Target, an XRE family transcriptional regulator from Conexibacter: MPDATPFLRALGRALRERREELGLTQEAVSLRTGVPQRRIWELEAGIGNPTARTLLRLVSGLDMPCSELFTRAERIAALPGAATADGD

Starting antibody Fv: VH: EVQLVESGGGLVQPGGSLRLSCAASGYTFSAYSINWVRQAPGKGLEWVGDIDAGEGITNYNQNFKDRFTISRDKSKNTAYLQMNSLRAEDTAVYYCARTHPPSPDEEPVDYWGQGTLVTVSS VL: DIQMTQSPSSLSASVGDRVTITCRASESLRKGEYNFLNWFQQKPGKAPKLLIYSASNLQSGVPSRFSGSGSGTDFTLTISSLQPEDFATYYCHQDLKYPYAFGQGTKVEIK

Predicted complex (target, then binder):
């Protein structure tokens, strides 16, 4: 039974970073995509579990393919210390 | 400035119907949910239901599911509460609210209307 | 459905008193690092006002005498030194899981 939490955190970070690259607020992404702002927030916080339909809407509004989202998420999940909140 | 304004309350007989309106302004209406919350005289707050203003998906407190319907009109930035088969126990002040997002990344802000009184009396 | 129980239902206090109100949820309100528990203040004839979000975060503009604590199922609102404007009814509220719910409220009255 794989734990999805680390990947969902990485997916959320990938979504947030892309949105910030575009200079968009969560409200602006919601307007573009029809995804409620609260759902976008939950996904970025790593506590949402999106449907494929929701992901497709988001990546379309963020001007990237779904494959790029997953590529970014996998790269984030592989980073040393990416999951650590402790720091030194 | 974000504002929510309820209207449509009044006196109605048991078994009657009433539609409340919640006019929203000052924010992107389709991005957020509108909640309906009621308060009977001298009683606590009771969540009635909500609607996602963008897609129109609704959720209800089971106590109201068969008699109350929540809807919205995106072109008017307005949510509605249609109340049917009204009973004396439905007498209350009805509020609409856009409650804060639960996020450390955004400053949370809640917005409530002033409330509209519905009185169900024979 | 998540049941929300506040205690006490009412209390009488004097200006300057420390007031503690508790809220218990029938299921954990924690998801990830967040607790989906909020505290509202309501004065007669007015809409509720958000005081505390995510169990312990003070809303902008709310006096520092208000604080929230707890996690999971047990939560506390504390007013460290009660002021005349704090006589009101206080509600806990959960927004983790539909149907959302308020506690029954705690009325804080002048002794």
């Amino acid at each position: 039974m794989p734990d999805a939490t680390p990947f969902l955190r990485a997916l959320g970070r990938a979504l947030r970073e892309r949105r910030e690259e575009l200079g968009l607020t969560q409200e602006a992404v919601s307007l573009r995509t029809g995804v409620p702002q609260r759902r976008i927030w939950e996904l970025e916080a790593g506590i949402g579990n999106p449907t494929a339909r929701t992901l497709l809407r988001l990546v379309s509004g963020l001007d990237m393919p779904c494959s790029e989202l997953f590529t970014r998420a996998e790269r984030i999940a592989a980073l040393p210390g990416a999951a650590t909140a402790d720091g030194d | 400035e974000v504002q929510l304004v309820e209207s449509g309350g009044g006196l109605v007989q048991p078994g009657g119907s009433l539609r409340l309106s919640c006019a929203a302004s000052g924010y992107t209406f389709s991005a957020y949910s509108i909640n309906w919350v009621r308060q009977a005289p001298g009683k606590g707050l009771e969540w009635v239901g909500d609607i996602d203003a963008g897609e129109g998906i609704t959720n209800y407190n089971q106590n109201f599911k068969d008699r109350f319907t929540i809807s919205r009109d995106k072109s008017k930035n307005t949510a509605y509460l249609q109340m049917n088969s009204l009973r004396a126990e439905d007498t209350a002040v009805y509020y609409c609210a856009r409650t804060h997002p639960p996020s450390p990344d955004e400053e949370p802000v809640d917005y409530w209307g002033q409330g509209t009184l519905v009185t169900v009396s024979s | 459905d998540i049941q929300m129980t506040q205690s006490p239902s009412s209390l009488s206090a004097s200006v300057g008193d420390r007031v503690t109100i508790t809220c218990r949820a029938s299921e954990s309100l924690r998801k990830g690092e967040y607790n989906f528990l909020n505290w509202f203040q309501q004065k007669p004839g007015k809409a509720p006002k958000l005081l505390i979000y995510s169990a312990s975060n003070l809303q902008s503009g709310v006096p520092s005498r208000f604080s929230g604590s707890g996690s999971g199922t047990d939560f506390t609102l504390t007013i460290s030194s009660l002021q005349p404007e704090d006589f009101a009814t206080y509600y806990c509220h959960q927004d983790l899981k539909y149907p959302y719910a308020f506690g029954q409220g705690t009325k804080v009255e002048i002794k």

The site is mostly helical. Target W41, A45 and I47 form a hydrophobic patch, covered by heavy chain (HC) P102 and P104 and light chain (LC) Y34 and F36, while LC K31 hydrogen bonds to the backbone of target I47. In CDR-H1, HC T28 and Y32 hydrogen bond to target E27, and HC A31 pairs its backbone with that of target Q37. Salt bridges join HC E55 to target R57 and LC D95 to target R38.

Numbering runs sequentially along each chain and follows no antibody scheme. All structures and binding effects described here are predicted by computation, and none has been measured.

## Design 1: HC Y32R + HC E55M + LC Y100L

Predicted affinity falls sharply against the starting design, which remains the incumbent. The variant cannot be placed reliably on the target, so only the old contacts offer clues. HC Y32 lies against target E27 and Q37, and arginine gives up that flat ring, although its charge might seem to suit the glutamate. Methionine at HC 55 cannot keep the salt bridge to target R57. LC Y100 only grazes target R38, making the HC mutations the likelier causes.

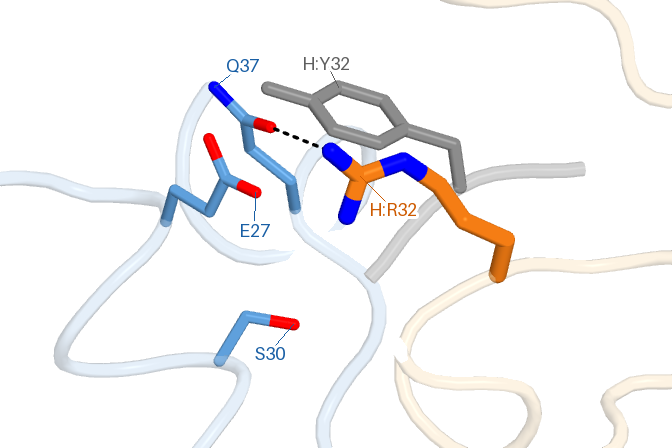
HC Y32R near target E27, S30 and Q37, with the old side chain gray, the new one orange and the target residues blue. In every panel, a dashed line is a polar contact in that particular model; some don't hold up in repeat predictions, and the text doesn't count them.

## Design 2: HC Y32F + LC F36Y

Predicted affinity is essentially unchanged, and the incumbent stays. HC F32 loses the hydrogen bond to target E27 but still rests against E27 and Q37. LC Y36 keeps contact with target W41, trades I47 for R38 and gains a hydrogen bond to E42. Nearby, LC K31 loses its bond to the target I47 backbone. Either gains offset losses, or the rings matter more than their hydroxyls.

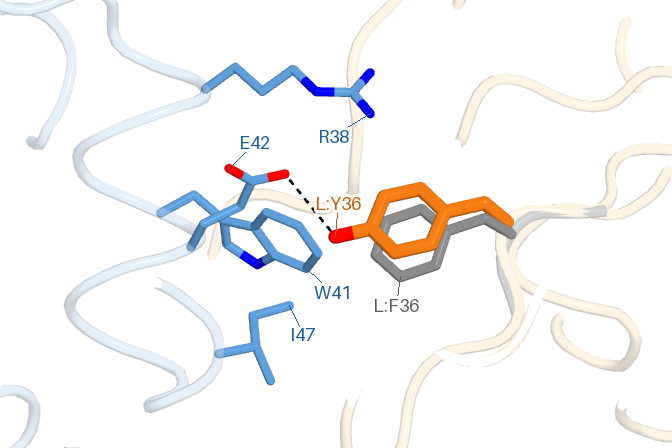
LC F36Y with target R38, W41, E42 and I47.

## Design 3: HC T28R + HC D52I + LC K31V

These mutations bring a large fall in predicted affinity, and no dependable binding geometry emerges. In the incumbent, the compact HC T28 sits against target E27 and L31, where arginine may be too bulky. Valine at LC 31 has no side-chain donor for the backbone of target I47. HC D52 only brushes target P36, though isoleucine could disturb its loop. The effects cannot be separated.

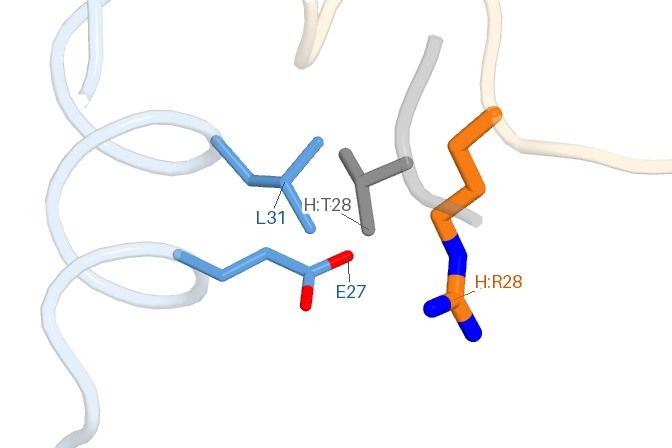
HC T28R beside target E27 and L31.

## Design 4: HC S103T + LC Y34F + LC F36P

Predicted affinity falls far below the incumbent's, and the new contacts are uncertain. HC S103 has little contact with target W41, and phenylalanine at LC 34 retains a ring for the hydrophobic patch, so both mutations look mild. Proline at LC 36 is the stronger suspect: it removes the ring covering target W41 and I47 and also restricts the backbone.

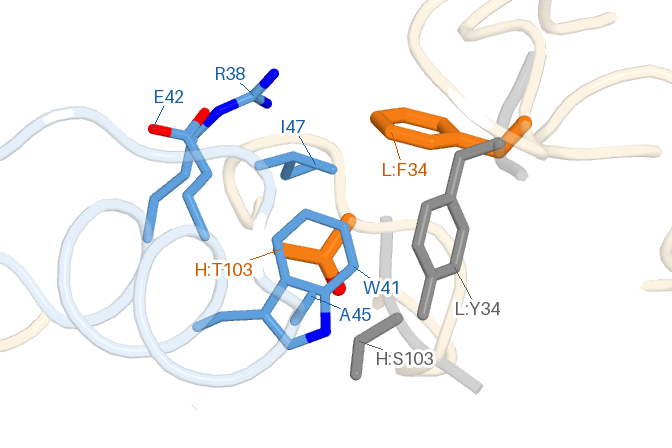
LC Y34F + HC S103T, overlaid on the earlier design's pose, with target R38, W41, E42, A45 and I47.

## Design 5: HC P102A + LC F36D

The result is a steep fall in predicted affinity, with no trustworthy model of the complex. Both original residues press against target W41. Alanine removes part of that surface and loosens CDR-H3, while aspartate brings a charge to a nonpolar patch. Stripping water from a carboxylate is costly unless it finds a partner, which may explain part of the loss.

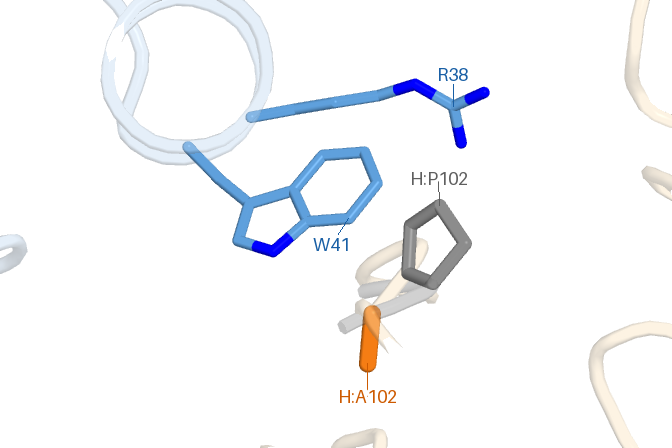
HC P102A, overlaid on the earlier design's pose, with target R38 and W41.

## Design 6: HC S103V + LC Y34R

With this pair, predicted affinity falls heavily, and the variant's position on the target is unresolved. HC S103 is peripheral, whereas LC Y34 spreads across target W41, A45 and I47. A flexible, charged arginine is probably a poor substitute for a ring on this uncharged surface.

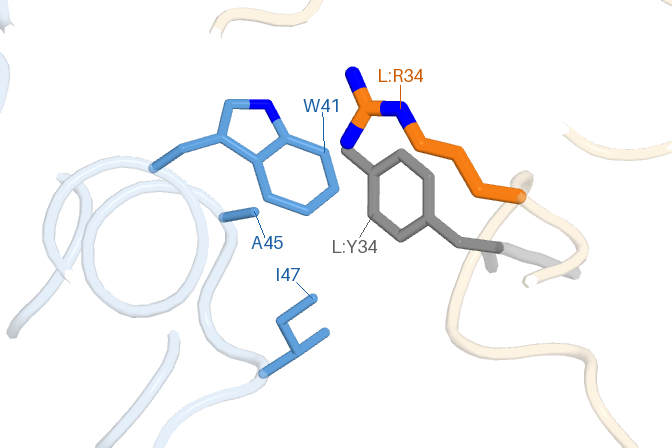
LC Y34R with target W41, A45 and I47.

## Design 7: HC T28S + HC E55K

Predicted affinity falls by a wide margin, and the model settles on no convincing arrangement. Serine at HC 28 keeps a hydroxyl that could still reach target E27. Lysine at HC 55 reverses the charge facing target R57, so repulsion in place of a salt bridge is the more plausible explanation.

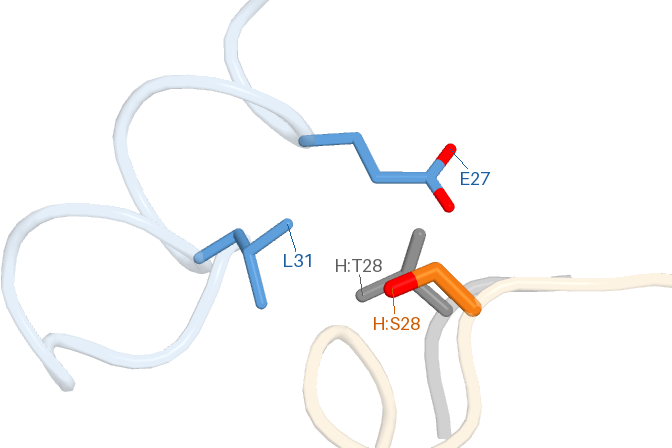
HC T28S, overlaid on the earlier design's pose, with target E27 and L31.

## Design 8: HC T28G + LC R30I

Predicted affinity rises sharply, and both mutations pass into the new incumbent. HC G28 keeps the backbone hydrogen bond to target E27 but gives up threonine's side-chain bond and its contact with E27 and L31. HC A31 now meets target L31 instead. Glycine may let CDR-H1 settle more comfortably against the helix.

Neither arginine nor isoleucine at LC 30 makes lasting contact with the target, so any contribution there is presumably indirect, through loop shape or overall charge. The contacts do not fully explain so large a gain, and the credit belongs to the pair.

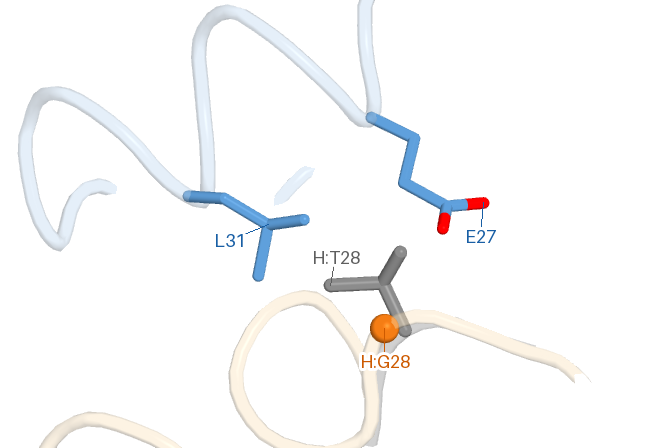
HC T28G beside target E27 and L31.

## Design 9: LC G32D + LC E33L + LC Y34R

Against the new incumbent, predicted affinity falls steeply. Some local changes look helpful: LC D32 makes fuller contact with target I47, and LC L33 touches target A85 while removing a negative charge near D88. However, LC R34 scarcely reaches target W41, A45 and I47, which the tyrosine covers. Together with design 6, this suggests that contacts at the edge cannot make up for uncovering the hydrophobic patch.

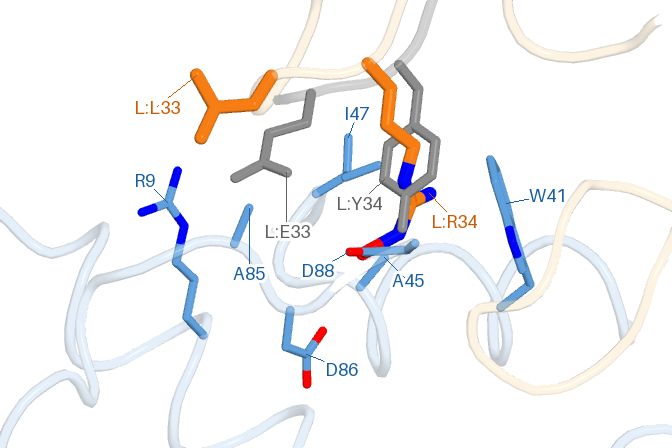
LC Y34R + LC E33L with target residues including W41, A45, I47, A85 and D88.

## Design 10: HC S30G + HC E55Y + LC Y34W

Predicted affinity falls, and the incumbent stands. HC Y55 exchanges the salt bridge to target R57 for a hydrogen bond and lies along target G34, V35, P36 and R57. HC G30 stays marginal, and HC A31 gains contact with target E27. Meanwhile LC W34 holds target W41 but loses A45 and I47, and HC P101 comes away from target R38 and W41. The lost charge pair and poorer coverage of the patch may outweigh the additions. A larger ring does not necessarily cover more of the target.

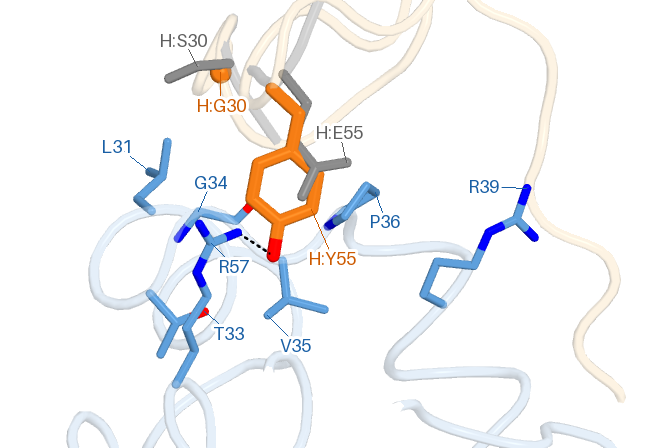
HC E55Y + HC S30G with target residues including L31, G34, V35, P36 and R57.

## Design 11: HC Y27H + HC Y32I

A large fall in predicted affinity follows, and the complex is too uncertain to read. HC Y27 only skims target E27, although it may help shape CDR-H1. Isoleucine at HC 32 removes both the hydroxyl and the ring that meet target E27 and Q37. Since phenylalanine is tolerated in design 2, this position seems to need a flat aromatic shape as well as hydrophobicity.

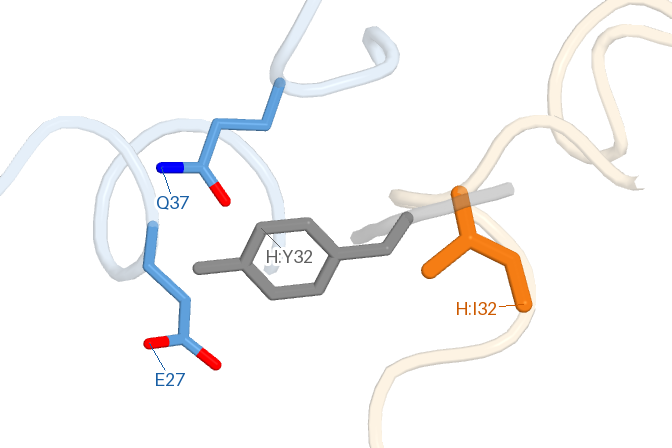
HC Y32I with target E27 and Q37.

## Design 12: HC Y32D + HC P102S

Here predicted affinity falls a long way, without a reliable bound structure. Aspartate at HC 32 would put a negative charge beside target E27. In the incumbent, HC P102 both leans on target W41 and hydrogen bonds to it through the backbone. Serine offers less nonpolar surface and may hold that backbone less firmly. Either mutation could account for the loss.

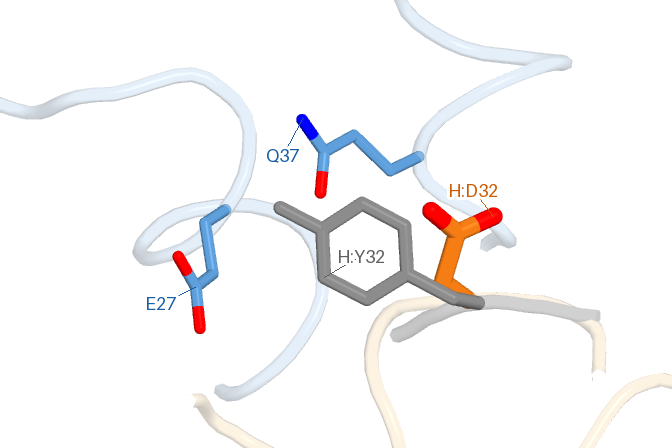
HC Y32D with target E27 and Q37.

## Design 13: HC Y27R + HC S30I + LC E33Y

Predicted affinity falls severely, and no clear placement is found. The old contacts explain little: HC Y27 and HC S30 sit at the fringe, near target E27 and L31 respectively, and replacing LC E33 should ease repulsion from target D88. Altered loop conformations are one possibility. Light contact does not guarantee that a position is free to change.

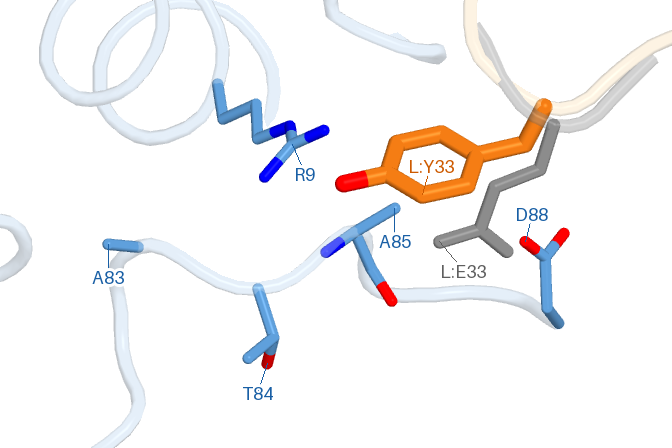
LC E33Y, overlaid on the earlier design's pose, with target R9, A83, T84, A85 and D88.

## Design 14: HC T99M + LC N57S + LC Y98H

Predicted affinity rises, and these mutations join those of design 8 in the incumbent. None of these positions has persistent contact with the target before or after, so direct contacts do not explain the gain. HC 99 lies at the base of CDR-H3, LC 57 in CDR-L2 and LC 98 in CDR-L3. They may influence how the contacting loops are supported, but none can be singled out.

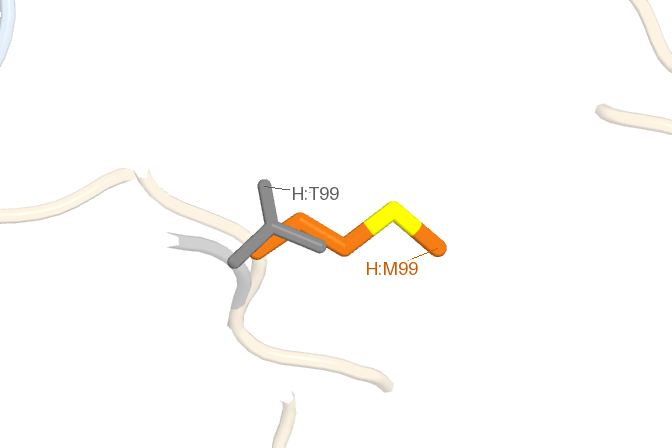
HC T99M, with no target residue close enough to be drawn.

## Design 15: HC Y32D + HC D105T

Relative to the updated incumbent, predicted affinity falls sharply. HC D32 loses target E27 and hardly reaches Q37. In the incumbent, HC D105 forms a salt bridge with target R19, rests on T25 and hydrogen bonds to the Q26 backbone; threonine manages only a hydrogen bond to R19.

Contacts also shift along CDR-H3. HC H100 meets target Q37, HC P104 meets target R16 and HC E106 bonds to the target Q26 backbone, while HC P102 no longer lies against target W41. The additions apparently fail to replace the lost ring contacts and charge pair.

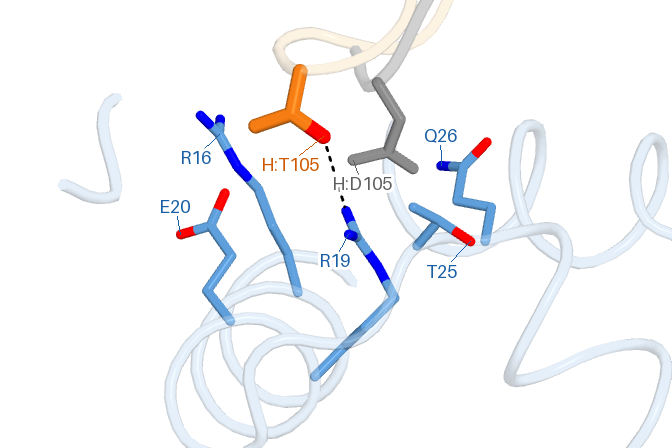
HC D105T with target R16, R19, E20, T25 and Q26.

## Design 16: HC D52E + HC E55D + LC F36V

This combination makes predicted affinity fall, and it is not carried forward. HC E52 trades contact with target P36 for a salt bridge to R39, HC D55 keeps the bridge to target R57, and LC K31 gains one to target E42. Yet LC V36 leaves target W41 and I47 and only brushes R38. A reasonable inference is that extra charge pairs, which compete with water, are worth less here than an aromatic ring on the hydrophobic patch.

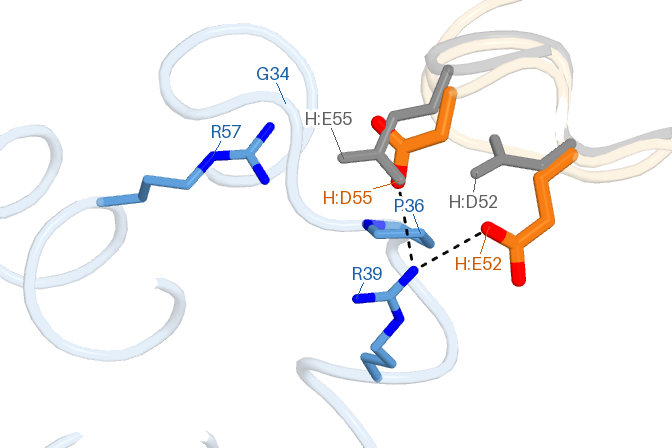
HC E55D + HC D52E with target G34, P36, R39 and R57.

## The final design

The best overall is design 14, which carries HC T28G + HC T99M + LC R30I + LC N57S + LC Y98H. Its predicted affinity is far above that of the starting design, and its interface is modelled with moderate confidence.

Final sequence: VH: EVQLVESGGGLVQPGGSLRLSCAASGYGFSAYSINWVRQAPGKGLEWVGDIDAGEGITNYNQNFKDRFTISRDKSKNTAYLQMNSLRAEDTAVYYCARMHPPSPDEEPVDYWGQGTLVTVSS VL: DIQMTQSPSSLSASVGDRVTITCRASESLIKGEYNFLNWFQQKPGKAPKLLIYSASSLQSGVPSRFSGSGSGTDFTLTISSLQPEDFATYYCHQDLKHPYAFGQGTKVEIK

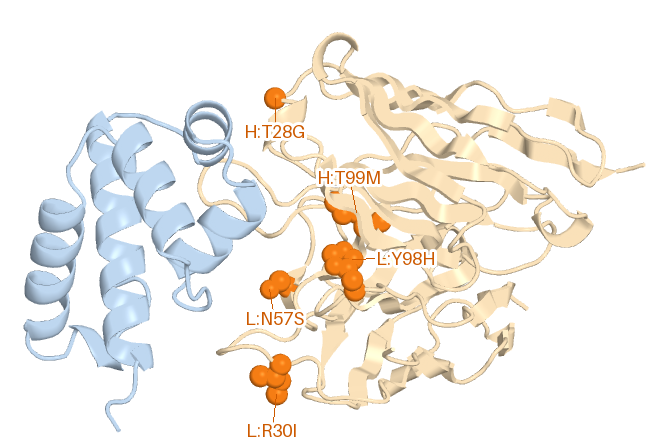
The whole final complex, with the target pale blue, the binder pale orange and the side chains that differ from the start as orange spheres.

## What this target wants

Every design changes several residues, so preferences at single positions are inferences. The predictions favor rings over target W41, A45 and I47: tyrosine at LC 34, phenylalanine or tyrosine at LC 36, and prolines at HC 101 and 102 against target W41. At target E27 and Q37, they favor tyrosine or phenylalanine at HC 32, with backbone hydrogen bonds from HC 28 and HC A31. Glycine is enough at HC 28.

The predictions also favor acidic partners for the target's arginines: HC E55 for R57, HC D105 for R19 and LC D95 for R38. They disfavor a positive charge at HC 55 and charged or nonaromatic replacements at HC 32, LC 34 and LC 36, even when new contacts appear elsewhere. The predicted gains come from keeping this core intact while changing residues at its edge or outside the contact surface.